# Side-chain changes in a nanobody against a RelE/StbE toxin

Target sequence: MHGLIVEDAAERFLKKLDRHEQERVVAKLEDLQKNPRLGKPLVGNLAGLWELRVGSLRAIYKVVEQELVILVLDLDYRKRVFGRKWKKRKR

Starting nanobody sequence: EVQLVESGGGLVQPGRSLTLSCAASGSFFRFNLYGWYRQAPGKQRELVAAITSAGAKYADSVKGRFTISRDNAKNSIYLQMNSLRPEDTALYYCARISKSADGRDYWGQGTQVTVSS

The target was a RelE/StbE family mRNA interferase toxin from a type II toxin-antitoxin system of the DPANN group. The site combined an N-terminal strand (L4, I5, V6), an acidic patch (E7, D8, E11) and neighbouring helical surface. The binder's CDR1 and CDR2 loops met the strand, while CDR3 faced the acidic patch.

All structures and binding effects here were computed, not measured. Numbering runs sequentially along each chain, without an antibody scheme.

## S98R

With S98R in CDR3, predicted binding was compromised. The serine had hydrogen-bonded to target E7, whereas the arginine candidate could not be placed reliably. Its charge suited the acidic patch, so bulk may have been the problem. Serine stayed.

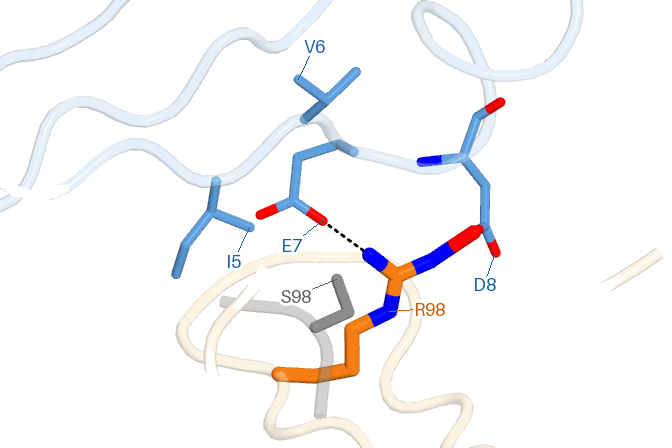
S98R near target I5, V6, E7 and D8, with the old side chain gray, the new one orange and target residues blue. Here and below, any dashes link polar atoms that lie close in one sampled model; the discussion ignores those that don't recur across predictions.

## S27D and G103K

Changing S27 to aspartate and G103 to lysine made the modelled hold far looser. Binder S27 had only grazed target E11 and K15, and G103 had grazed target D8. No dependable complex emerged, and those light contacts did not explain why. Both changes were dropped.

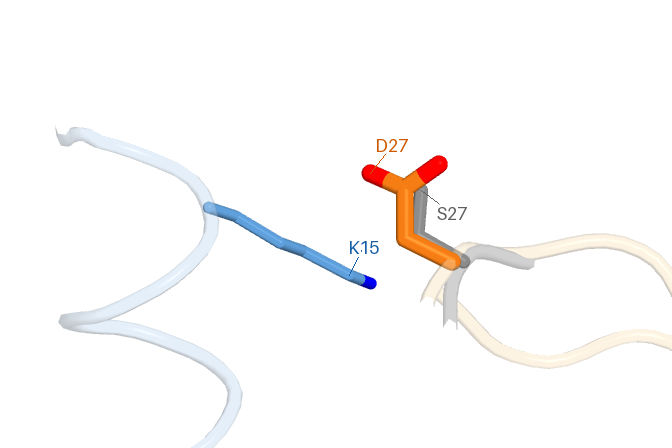
S27D beside target K15.

## S53N

S53N in CDR2 gave a better predicted binder and became the best design so far. Like serine, asparagine hydrogen-bonded to target Q33 and the backbone of target L4. Its longer amide may have reached them more comfortably, though the partners were unchanged.

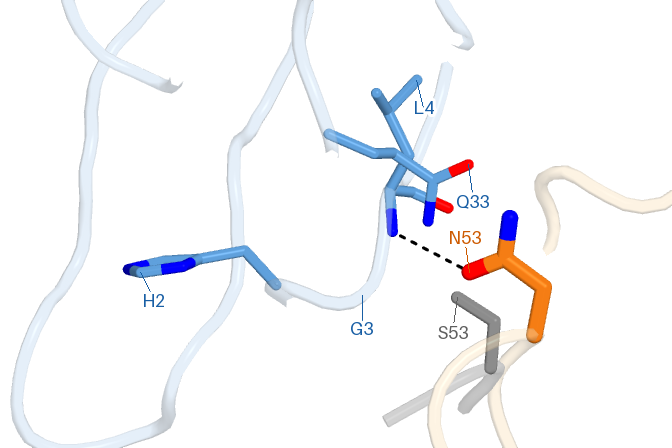
S53N among target H2, G3, L4 and Q33.

## S100A and R104N

With S100A and R104N in CDR3, the binder was expected to bind more tightly, and both were carried forward. Position 100 kept its packing and backbone hydrogen bond with target E7, neither of which needed a hydroxyl. Position 104 brushed target D8 before and after. The contacts did not explain the gain, and neither change could be credited alone.

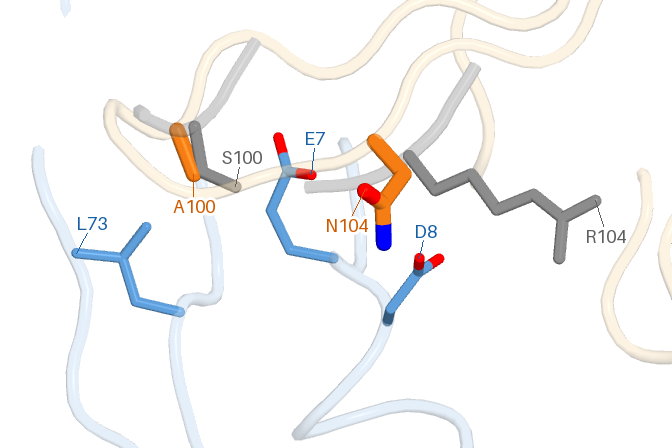
S100A and R104N with target E7, D8 and L73.

## N32Q

When N32Q was made in CDR1, predicted binding improved. Both amides hydrogen-bonded to the backbone of target V6, but glutamine's extra methylene perhaps allowed better geometry. It joined S53N, S100A and R104N in the best design so far.

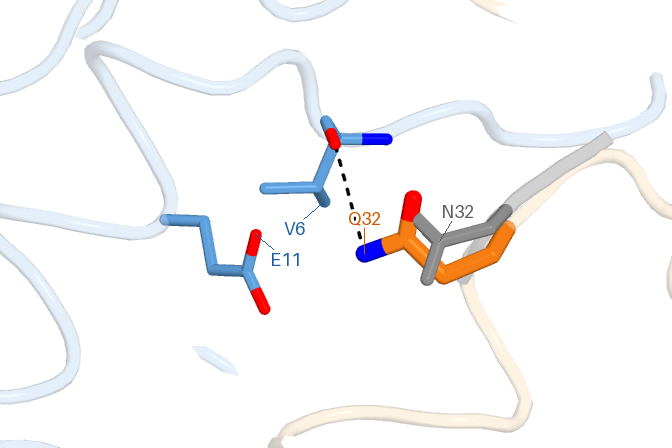
N32Q beside target V6 and E11.

## Q32R and A100S

The changes Q32R and A100S left the computed hold neither tighter nor looser, and were not kept. Arginine retained the bond to target V6 and added salt bridges to target E7, D8 and E11, while position 100 kept its contacts. However, binder R96 lost its bridge to E11, and binder N104 and Y106 lost hydrogen bonds to D8. The new interactions may simply have displaced old ones.

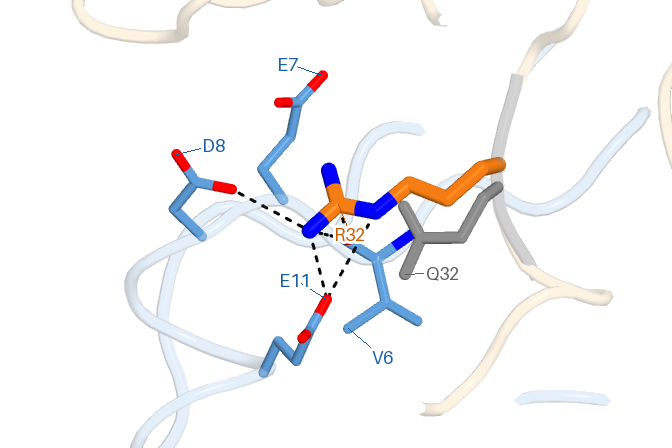
Q32R with target V6, E7, D8 and E11.

## F28V and R96H

F28V with R96H made a far worse predicted binder, with no trustworthy bound arrangement. Binder F28 had rested against target L14 and K15, and R96 had formed salt bridges with target D8 and E11. Histidine, shorter and mostly uncharged, would struggle to replace those bridges, although its effect was not isolated. The pair was discarded.

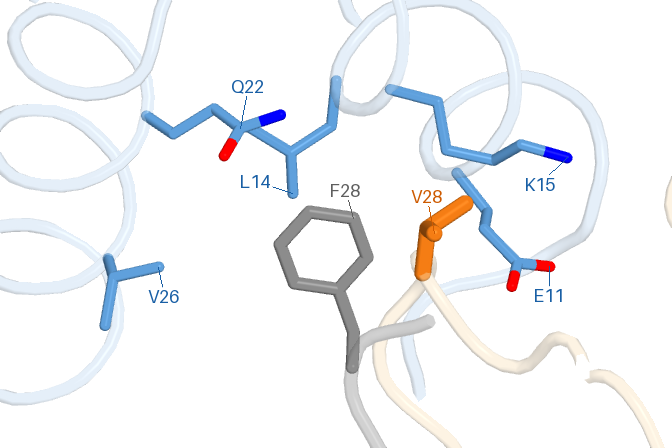
F28V laid onto the earlier design's pose, near target E11, L14, K15 and V26.

## N53G and D102K

With N53G and D102K, the binder was expected to bind less tightly, so neither was retained. Glycine gave up the hydrogen bonds to target L4 and Q33 and merely skimmed target G3. Lysine lost the salt bridge to target K85 and found no lasting partner. Either loss could have mattered.

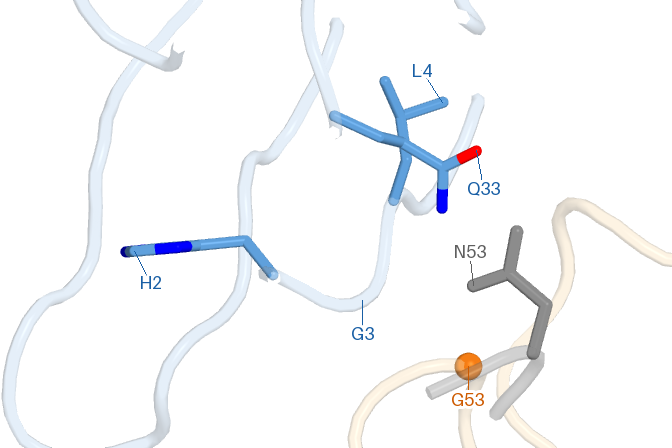
N53G near target H2, G3, L4 and Q33.

## K99R

Making K99R in CDR3 left predicted binding essentially untouched. Arginine preserved the backbone hydrogen bond to target E7, the salt bridge to target E67 and the packing against target L71. Either long, positive side chain seemed to serve, and lysine stayed.

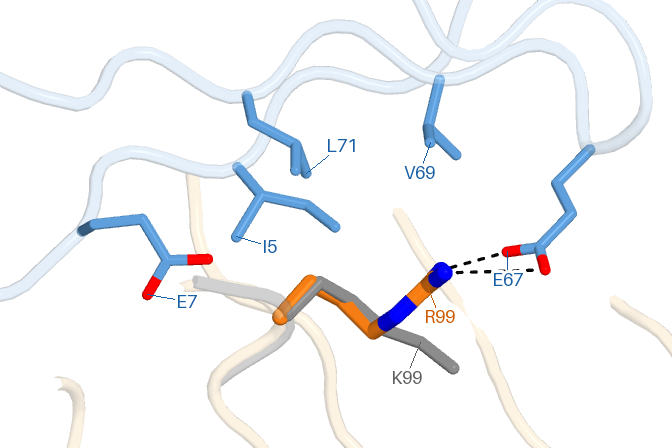
K99R among target I5, E7, E67 and L71.

## R30Q

The CDR1 change R30Q had little effect on the modelled hold and was not adopted. The salt bridge to target E30 disappeared, as did the bond from binder Q32 to target V6, while binder F31 gained contact with target L29. The bridge was apparently dispensable, or its loss was offset.

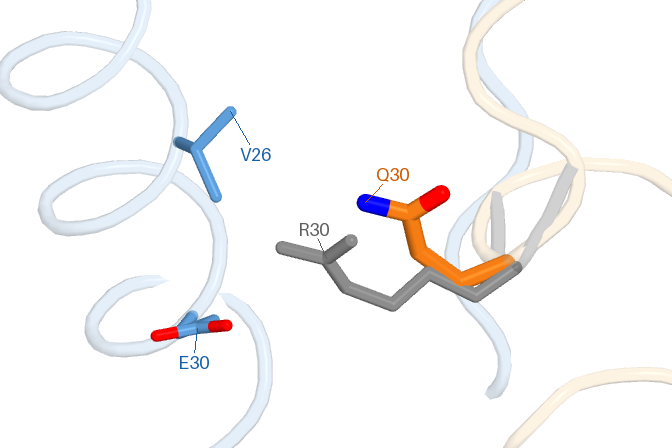
R30Q beside target V26 and E30.

## R96E and A100G

R96E with A100G yielded a worse predicted binder and was set aside. Glutamate put negative charge beside target D8 and E11, where arginine had made salt bridges. Glycine kept the backbone bond to target E7 but lost the packing. Repulsion was a plausible cause, though glycine's flexibility could also have contributed.

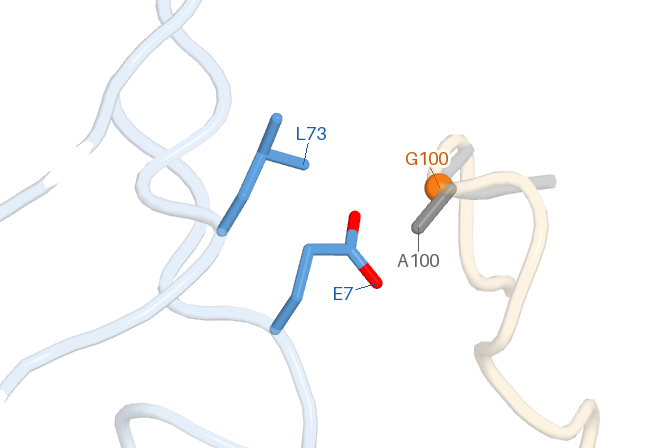
A100G near target E7 and L73.

## F28P

With F28P, the binder was expected to bind about as tightly. Proline lost the ring's contacts with target L14 and K15 and scarcely reached target E11. New packing by binder F31 and K99 may have compensated. Phenylalanine stayed.

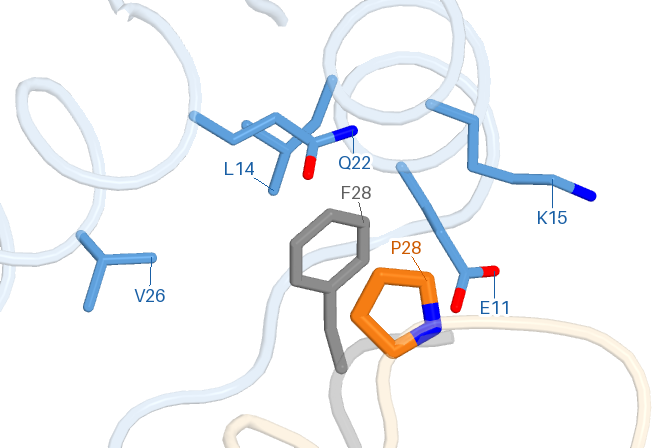
F28P with target E11, L14, K15 and V26.

## F28E

When F28E was made, predicted binding was largely unaffected, and the change was not kept. Glutamate lay against target E11 and L14 and made a backbone hydrogen bond to E11, while binder R30 lost its salt bridge. Together with proline, this suggested that position 28 did not need an aromatic ring.

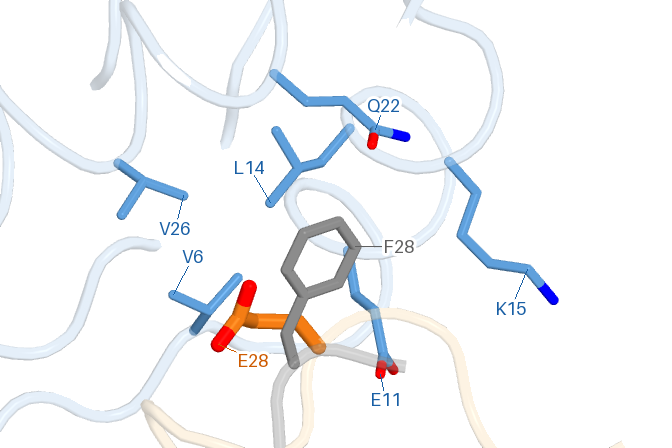
F28E among target V6, E11, L14 and K15.

## S27D and A100K

The changes S27D and A100K left the computed hold about the same, and neither was carried forward. Position 27 still leaned on target K15. Lysine kept the contacts with target E7 and reached target L73, but binder D102 lost its bridge to target K85. Tolerance of S27D here pointed to G103K in the earlier pairing, without proving it responsible.

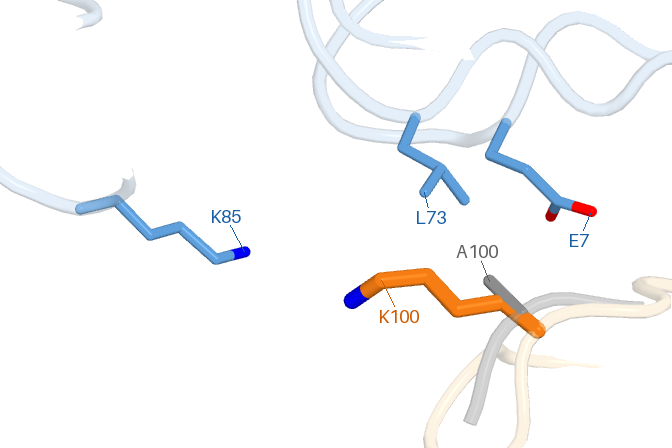
A100K beside target E7, L73 and K85.

## N104L

N104L was predicted to be a neutral change. In the best design so far, asparagine hydrogen-bonded to target D8. Leucine hardly touched that residue, and binder Y106 lost its packing there. The hydrogen bond therefore seemed optional, though asparagine stayed.

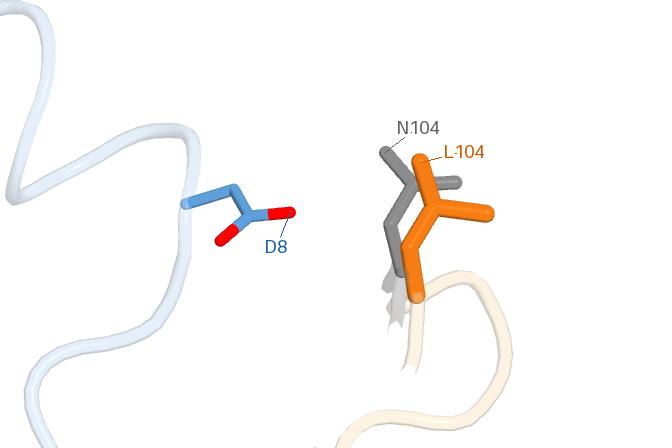
N104L next to target D8.

## Q32N and N104P

With Q32N and N104P, the binder was expected to bind far less tightly, and both were rejected. Position 32 lost its bond to the target V6 backbone. Positions 104 and 106 lost theirs to target D8, which now lay near the like-charged binder D105. Undoing N32Q probably cost something, and proline may also have distorted CDR3.

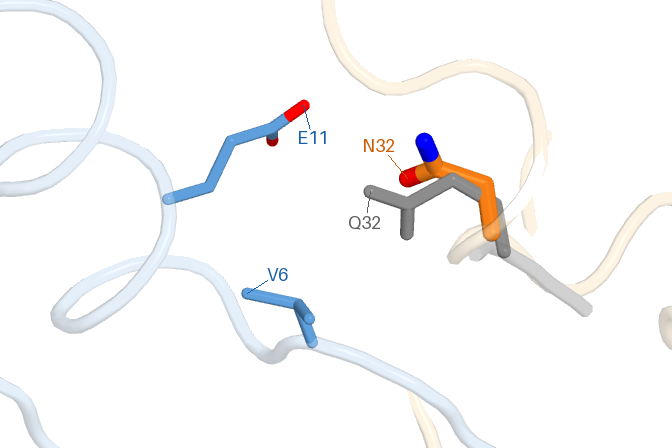
Q32N near target V6 and E11.

## S98Y

When S98Y was made, predicted binding was severely compromised. Tyrosine traded serine's hydrogen bond to target E7 for packing against target E7 and D8 and a bond to target E11. Meanwhile, binder R96 and N104 lost their polar links to D8, and binder Q32 lost its bond to target V6. The ring probably crowded its neighbours, and it was not kept.

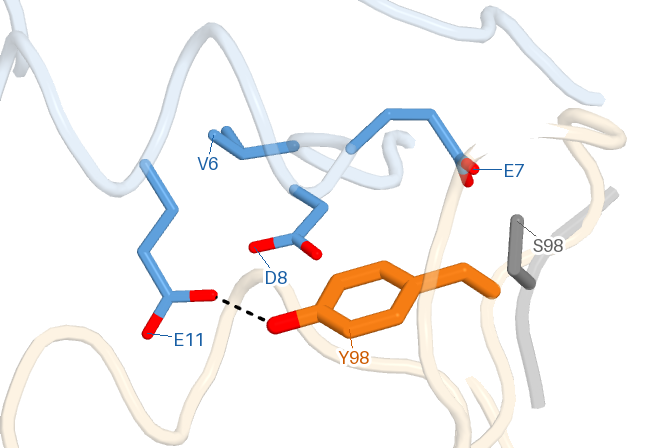
S98Y among target V6, E7, D8 and E11.

## S98D

The change S98D loosened the modelled hold, so serine remained. Aspartate hydrogen-bonded to the backbone of target D8 but brought negative charge close to both E7 and D8. Binder A100 also lost its backbone bond to target E7. Repulsion plausibly outweighed the new contacts.

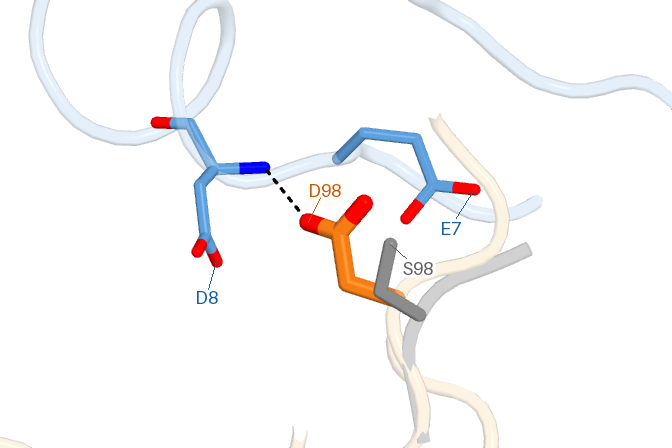
S98D beside target E7 and D8.

## The final design: N32Q, S53N, S100A and R104N

The best design overall was the candidate that added N32Q to S53N, S100A and R104N. It was predicted to bind far better than the start, with a confidently modelled interface.

Final sequence: EVQLVESGGGLVQPGRSLTLSCAASGSFFRFQLYGWYRQAPGKQRELVAAITNAGAKYADSVKGRFTISRDNAKNSIYLQMNSLRPEDTALYYCARISKAADGNDYWGQGTQVTVSS

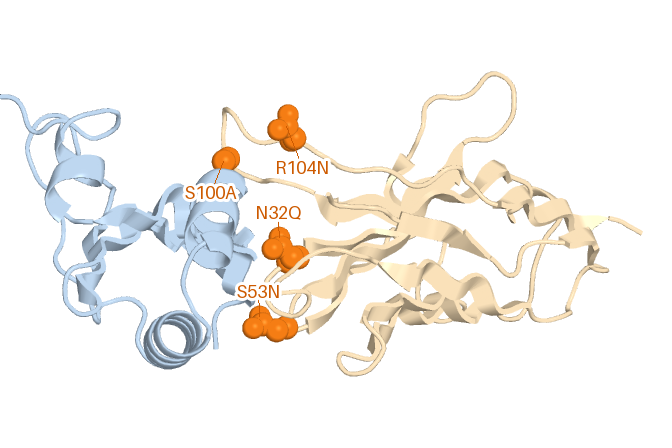
The final complex, with the target pale blue, the binder pale orange and side chains that differ from the start as orange spheres.

## What this target wants

Along the target strand, the predictions favored amides that hydrogen-bond to its backbone: glutamine at binder position 32 and asparagine at 53. Binder F31 paired backbones with target V6 and nestled against target L4, V6 and V26, while binder L33 covered target I5. Neither hydrophobic residue was varied, so their importance was inferred from structure alone.

At the acidic patch, the favored binder had arginine at 96, a small neutral serine at 98 and lysine or arginine at 99. It also kept G103, with D102 facing target K85 and Y106 against target D8. Binder positions 27, 28, 30, 100 and 104 tolerated some variation.

The predictions disfavored bulk or negative charge at 98. On the less direct evidence of paired changes, they also argued against replacing R96, glycine at 53, lysine at 102 or 103, and proline at 104. Extra contacts with the acidic patch brought no predicted gain when they came at the expense of existing ones.